An arginine on one helix of the target, an anti-sigma factor antagonist from Ignavibacteriota, is the landmark of this site: side chains from two helices of the starting binder converge on it. Beside it runs a mostly helical surface of leucines, valines and serines, with a lysine supplying another positive charge.

Target sequence: MNFETKHLDDFTIFQLKEKKLDANISGLVKAEVTLLVKGEGDTNLIIDLNDVEACDSSGLSALLVANRLINAVGGKLAIITSSEKILSLIRITQLHRVLFICADVDAAIKEFNNP

Starting minibinder, 83 residues: SDAQEERDVRLLEYLRDLHRRYVRKVRDSDSEEDKAIARLFADLIIDFANDVLPVLRAAGSTGRVRAVEDIVDETRDLAALVN

Predicted structure:
Amino acid sequence: MNFETKHLDDFTIFQLKEKKLDANISGLVKAEVTLLVKGEGDTNLIIDLNDVEACDSSGLSALLVANRLINAVGGKLAIITSSEKILSLIRITQLHRVLFICADVDAAIKEFNNP
Amino acid sequence: SDAQEERDVRLLEYLRDLHRRYVRKVRDSDSEEDKAIARLFADLIIDFANDVLPVLRAAGSTGRVRAVEDIVDETRDLAALVN
């Protein structure tokens, strides 16, 4: 699984470098977020999906698990995507009511700073 | 934690209610788009429940385990009706 992690002062960016977030990699994404939450001490996380073109139900489940893990430590999860396919899936499943979706890092930082 | 476990169950209940809605739409319209959405909810519920159940079992949260198992059982039964 191709990814990069960037640790900043108040948050971590997990950038997924795969074209699909699907059953082939969703388990690995869950594992990496678990390690970040338990090992890093950072409580806010950005999952950057801008390289990701498509997602399925396993991918959505991985995002829910990530949100669950981050919320359990008092943090906030922000998901960055401009993919119309991914945005459509999130809307159809009503997961925009559960997940914070935004266009860029600046919007994510604004959400993290919102009490 | 107890608060996290309650949130997990409430999310699965929310998804189950949405799944029920789309199953009814399929029964009324027989739309291929509605079938695909119903399958998407069923797969999502089962996949997320599979991550939640081990945590609930390890915590000894038997009532919540039963609630999630009931959601999974219903989801499988309804999915069979759509397919």

All structures and binding outcomes described here come from computation, not measurement.

The arginine is target R68, and at the start it meets binder Q4 and D8 from helix 1 and F48 and V55 from helix 2. Helix 2 also lays I37, L40, F41 and L44 against the target, while its D47 and D51 form salt bridges with target K30. Each round makes one or more swaps in the parent sequence, meaning the best design so far.

Round 1 evaluates F41D and D51I together, and the predicted effect on binding is strongly unfavorable. In the parent sequence, binder F41 rests on target T93, while binder D51 lies against target K30 and V65 and pairs with the lysine's charge. The variant cannot be placed reliably on the target, so its contacts are unknown. Putting a charge at a packing position and removing a salt bridge are both plausible costs, but this round cannot separate them. Neither swap is kept.

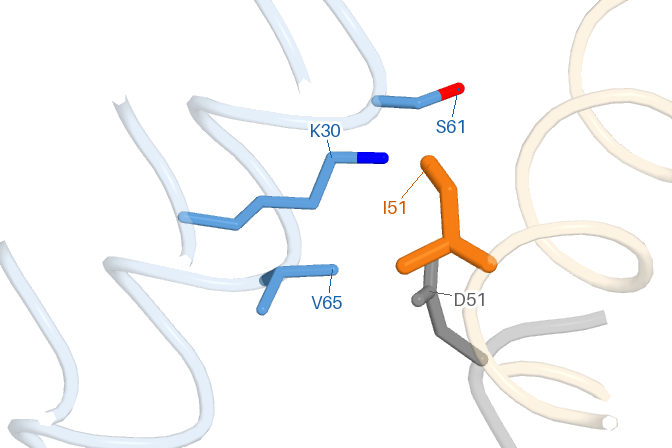
Binder swap D51I, with the old side chain in gray, the new one in orange, and target K30, S61 and V65 in blue. Throughout, dashed lines are the polar contacts of just the one model drawn; a bond that most other predictions lack is treated as absent in the text.

Round 2 tests D51A, and this binder is predicted to bind more weakly than the parent sequence. Alanine gives up the salt bridge and packing with target K30 and only grazes V65. Nearby, binder F48 comes away from target R68. The likely reading is that position 51 needs the reach and negative charge of aspartate to engage the lysine, and D51 stays.

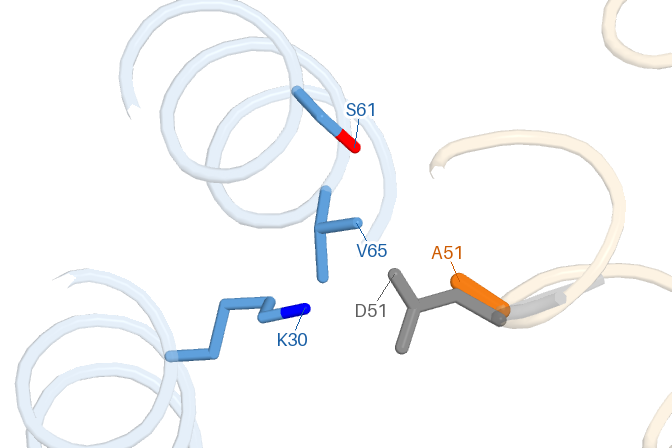
Binder swap D51A beside target K30, S61 and V65.

Taken together, D8Y and L18K in round 3 appear to disfavor binding in the model. Binder Y8 still leans on target R68 but cannot replace the aspartate's salt bridge, and binder K18 hardly reaches target Q94, where leucine sat closely. Other contacts shift too: binder Q4 leaves target R68, binder Y14 leaves target Q94 to hydrogen-bond with the backbone of T93, and binder D43 gains packing and a hydrogen bond at target S57. The lost charge pair may explain the decline, though neither swap is isolated. Both are dropped.

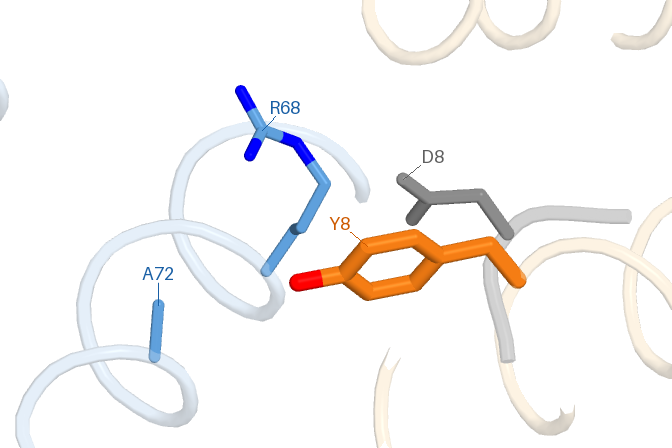
Binder swap D8Y with target R68 and A72.

Round 4 evaluates I37H, and the computed call is neutral. Histidine sits against target I92 as isoleucine does, suggesting that this contact tolerates a more polar side chain. Binder L44 picks up target T93, while binder D47 loses its hydrogen bond to target S58. The parent sequence keeps I37.

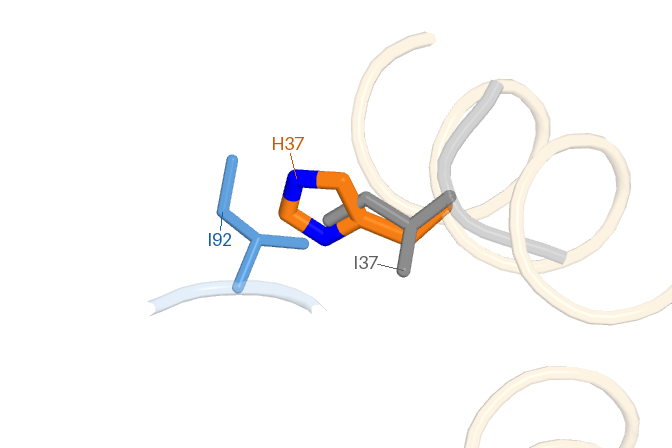
Binder swap I37H next to target I92.

Round 5 tests F48V with D51Q, giving a binder expected to bind far more weakly than the parent sequence. The ring of binder F48 spans target L64, V65 and R68, and its backbone hydrogen-bonds to target S61. The much shorter valine only brushes S61 and L64. Binder Q51 holds on to target V65 but loses K30, and the hydrogen bond from binder D47 to target S58 disappears. Lost hydrophobic coverage and lost charge pairing could both contribute, in unknown shares. Neither swap carries forward.

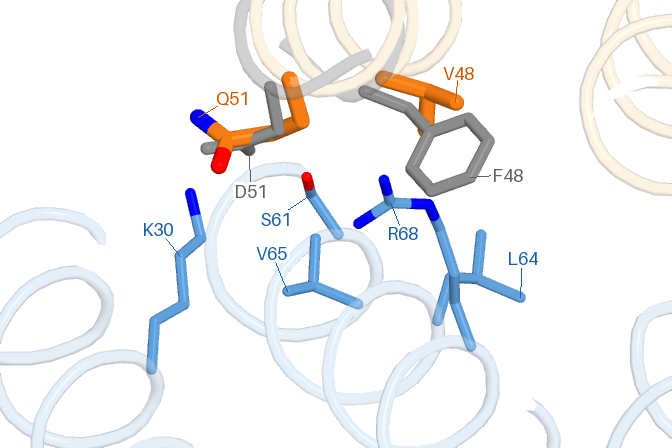
Binder swaps F48V and D51Q among target K30, S61, L64, V65 and R68.

Taken on its own, F48Y in round 6 appears to favor predicted binding. Tyrosine keeps the backbone hydrogen bond to target S61 and the aromatic packing over L64 and V65, although it no longer lies against R68. Its hydroxyl gains no identified partner, so the contacts do not explain the improvement. One possibility is that a ring with a polar tip suits the edge of this hydrophobic patch. Y48 joins the parent sequence.

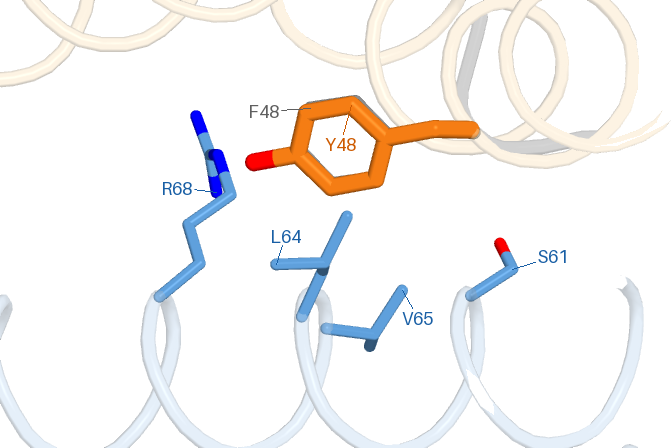
Binder swap F48Y with target S61, L64, V65 and R68.

Round 7 assesses V55A, and the predicted effect is neutral. In this comparison, both valine and alanine make only glancing contact with target R68, so trimming the side chain probably removes little of value. V55 is retained.

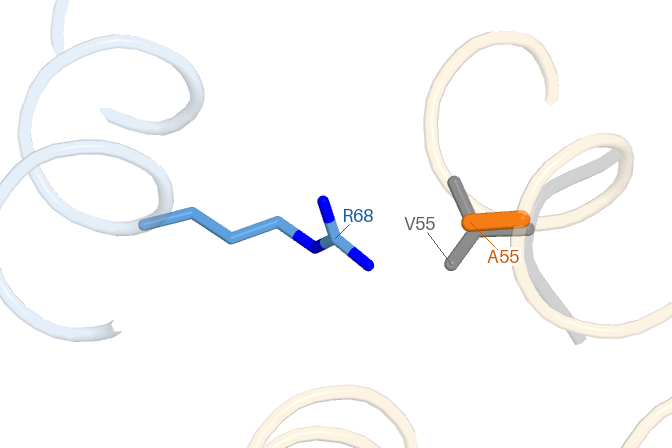
Binder swap V55A near target R68.

Round 8 tries A67Q, and this binder is modelled to bind about as strongly as the parent sequence. Position 67 lies on binder helix 3, where neither alanine nor the longer, polar glutamine makes lasting contact with the target. The swap is not adopted.

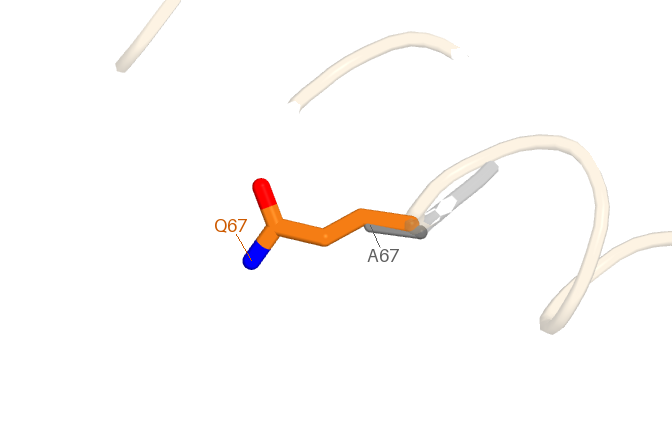
Binder swap A67Q, with no target residue close enough to be drawn.

As a pair, Q4W and Y48I in round 9 appear to disfavor predicted binding by a wide margin. In the parent sequence, binder Q4 rests on target R68, and binder Y48 covers target L64 and V65 while bonding through its backbone to S61. No dependable bound arrangement emerges for the variant. As in round 5, a large decline accompanies a β-branched residue replacing the ring at position 48. That hints at a need for an aromatic side chain, but both rounds include a second swap, and here the bulky tryptophan could also be responsible. Both swaps are discarded.

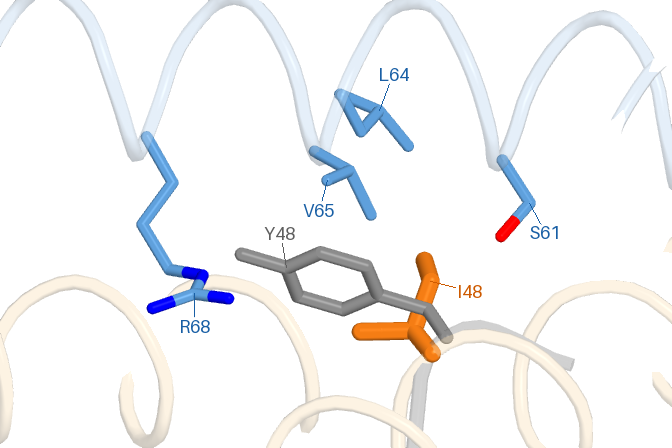
Binder swap Y48I with target S61, L64, V65 and R68.

Round 10 evaluates V82I, and the computed call is neutral. This swap adds one carbon near the end of binder helix 3, and neither side chain settles against the target. The parent sequence keeps V82.

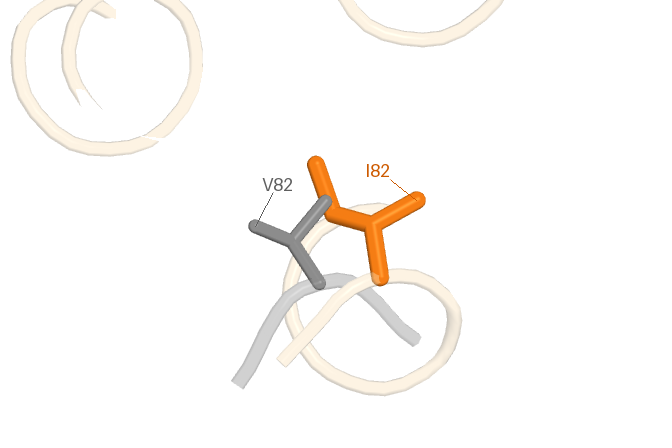
Binder swap V82I, with no target residue near enough to show.

Round 11 tests L44V, and this binder is predicted to bind far more weakly than the parent sequence. Binder L44, in the middle of helix 2, nestles against target L60 and S61, whereas valine meets S57 and L60. The disturbance spreads: binder L11, Y14 and L40 lose their packing against target L64, Q94 and L89, respectively. New hydrogen bonds from binder Y14 to target R97 and from binder D47 to target S57 do not rescue the design. Valine is shorter and less suited to a helix, so leucine's reach and shape probably help seat both binder helices. L44 stays.

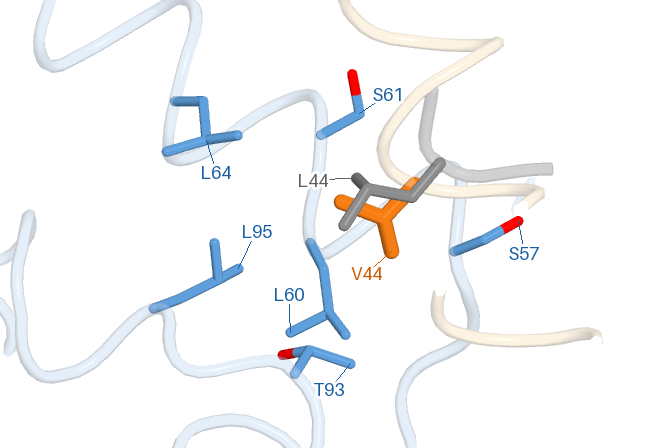
Binder swap L44V among target S57, L60, S61, L64, T93 and L95.

Taken together, Y14S and I71V in round 12 appear to favor binding in the model. Binder Y14, on helix 1, lies against target Q94 and hydrogen-bonds to its backbone, while serine makes no persistent contact. Binder position 71, on helix 3, has no stable target contact before or after. The gains appear on helix 2, where binder F41 adds target I92 and binder L44 adds target T93. Removing the tyrosine may let helix 2 settle closer, or I71V may adjust the binder's own packing, and neither swap can be credited alone. Both enter the parent sequence.

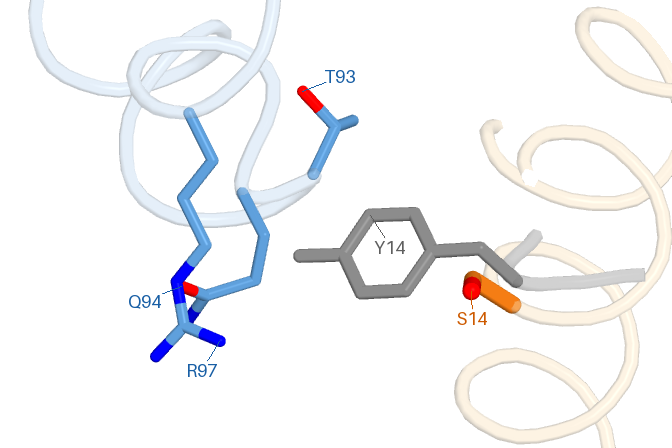
Binder swap Y14S with target T93, Q94 and R97.

Round 13 assesses A59G, and the predicted effect is neutral. Position 59 belongs to binder helix 2 but does not consistently touch the target with either residue. Glycine tends to loosen helices, yet no clear cost shows here. A59 remains.

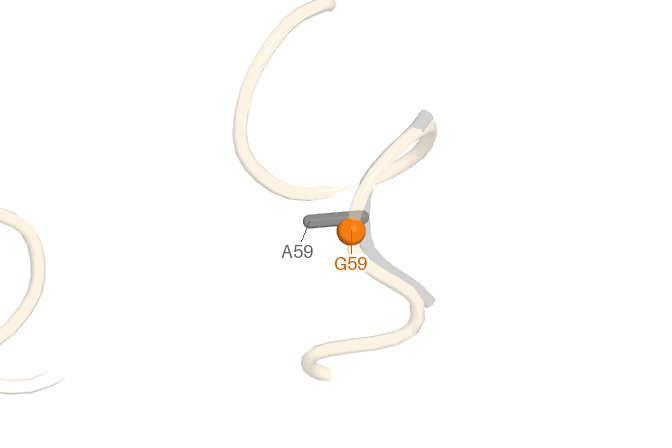
Binder swap A59G, with no target residue within drawing range.

Round 14 tries D43G, and this binder is expected to bind about as strongly as the parent sequence. Aspartate and glycine both merely skim target S57. Unlike binder D51, this helix 2 acid has no salt bridge to the target, which may be why it is dispensable. The parent sequence is unchanged.

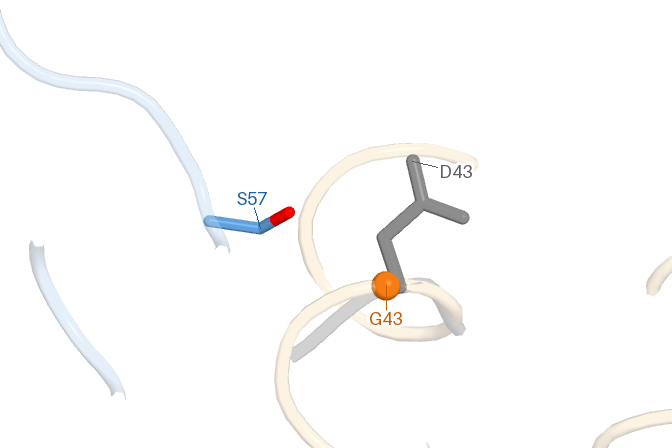
Binder swap D43G beside target S57.

Taken on its own, Y48W in round 15 appears neutral for predicted binding. Tryptophan still covers target L64 and V65, but the backbone hydrogen bond to S61 goes, as does the contact between binder L11 and target V98. In exchange, binder Q4 and D47 hydrogen-bond to the backbones of target R68 and S58, respectively, and binder L44 reaches target S57. The result fits the idea that this patch accepts several aromatic rings, with no reward for extra size. Y48 is kept.

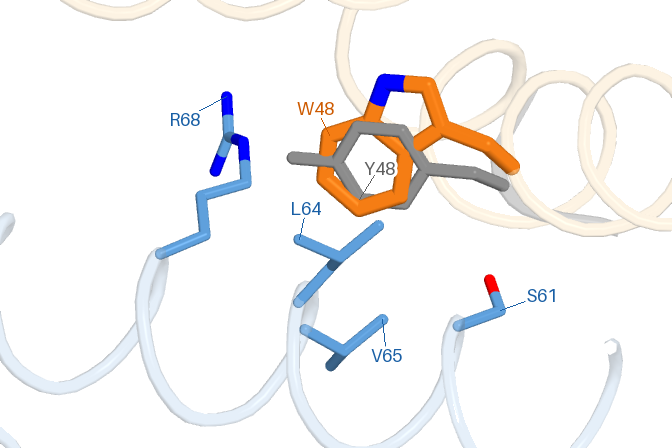
Binder swap Y48W with target S61, L64, V65 and R68.

Round 16 evaluates L40F, and the computed call is neutral. Phenylalanine preserves the leucine's contacts with target S57, L89 and T93 and extends to target D56 and L60, while binder L18 gains target T93. There seems to be room for a ring, but touching more of the target does not improve the prediction. L40 stays.

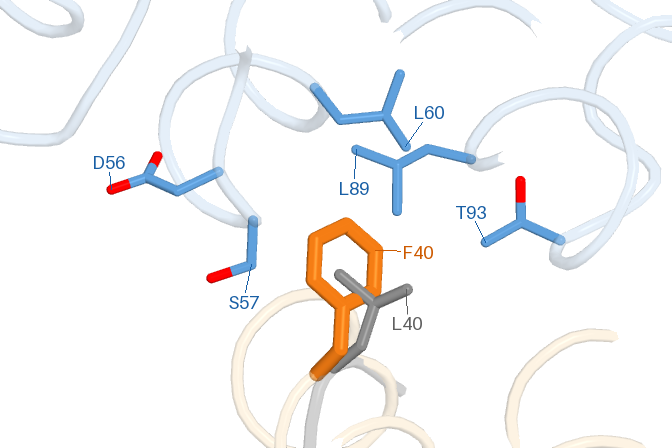
Binder swap L40F among target D56, S57, L60, L89 and T93.

The best design overall is the one from round 12, carrying F48Y, Y14S and I71V. It is predicted to bind far better than the starting design, and its interface is modelled with confidence.

Final sequence: SDAQEERDVRLLESLRDLHRRYVRKVRDSDSEEDKAIARLFADLIIDYANDVLPVLRAAGSTGRVRAVEDVVDETRDLAALVN

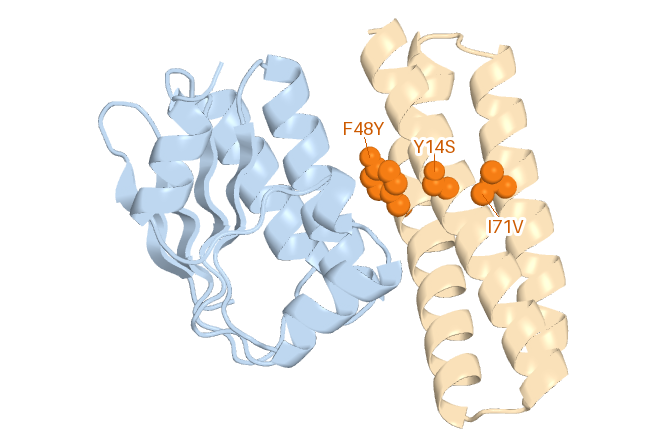
The whole final complex, with the target in pale blue, the binder in pale orange, and the side chains that differ from the start as orange spheres.

The predictions favor a binder whose helix 2 lays a hydrophobic face along the target, with leucine at position 44 against target L60, S61 and T93. They favor an aromatic ring at binder position 48 over target L64 and V65, where tyrosine does better than phenylalanine and tryptophan about matches tyrosine. At binder position 51 they favor aspartate, paired with target K30. Binder I37, L40 and F41 continue the face over target L89, I92 and T93, with histidine tolerated at 37 and phenylalanine at 40. On helix 1, binder D8 pairs with target R68, binder L11 covers target L64 and V98, and binder L18 meets target Q94. These are reasonable to preserve, as are binder F41 and the hydrogen bond from binder D47 to target S58, although none of these residues is tested alone.

A small residue at binder position 14 is favored in combination with valine at 71, while the swaps tried at 43, 55, 59, 67 and 82 make little predicted difference. The changes to avoid are shortening L44 to valine, removing the acid at 51 and, less certainly, putting a β-branched residue at 48 or giving up the acid at 8. An added contact is no guarantee of a gain: the predictions appear to reward a well-seated helix 2 with its charge partner in place.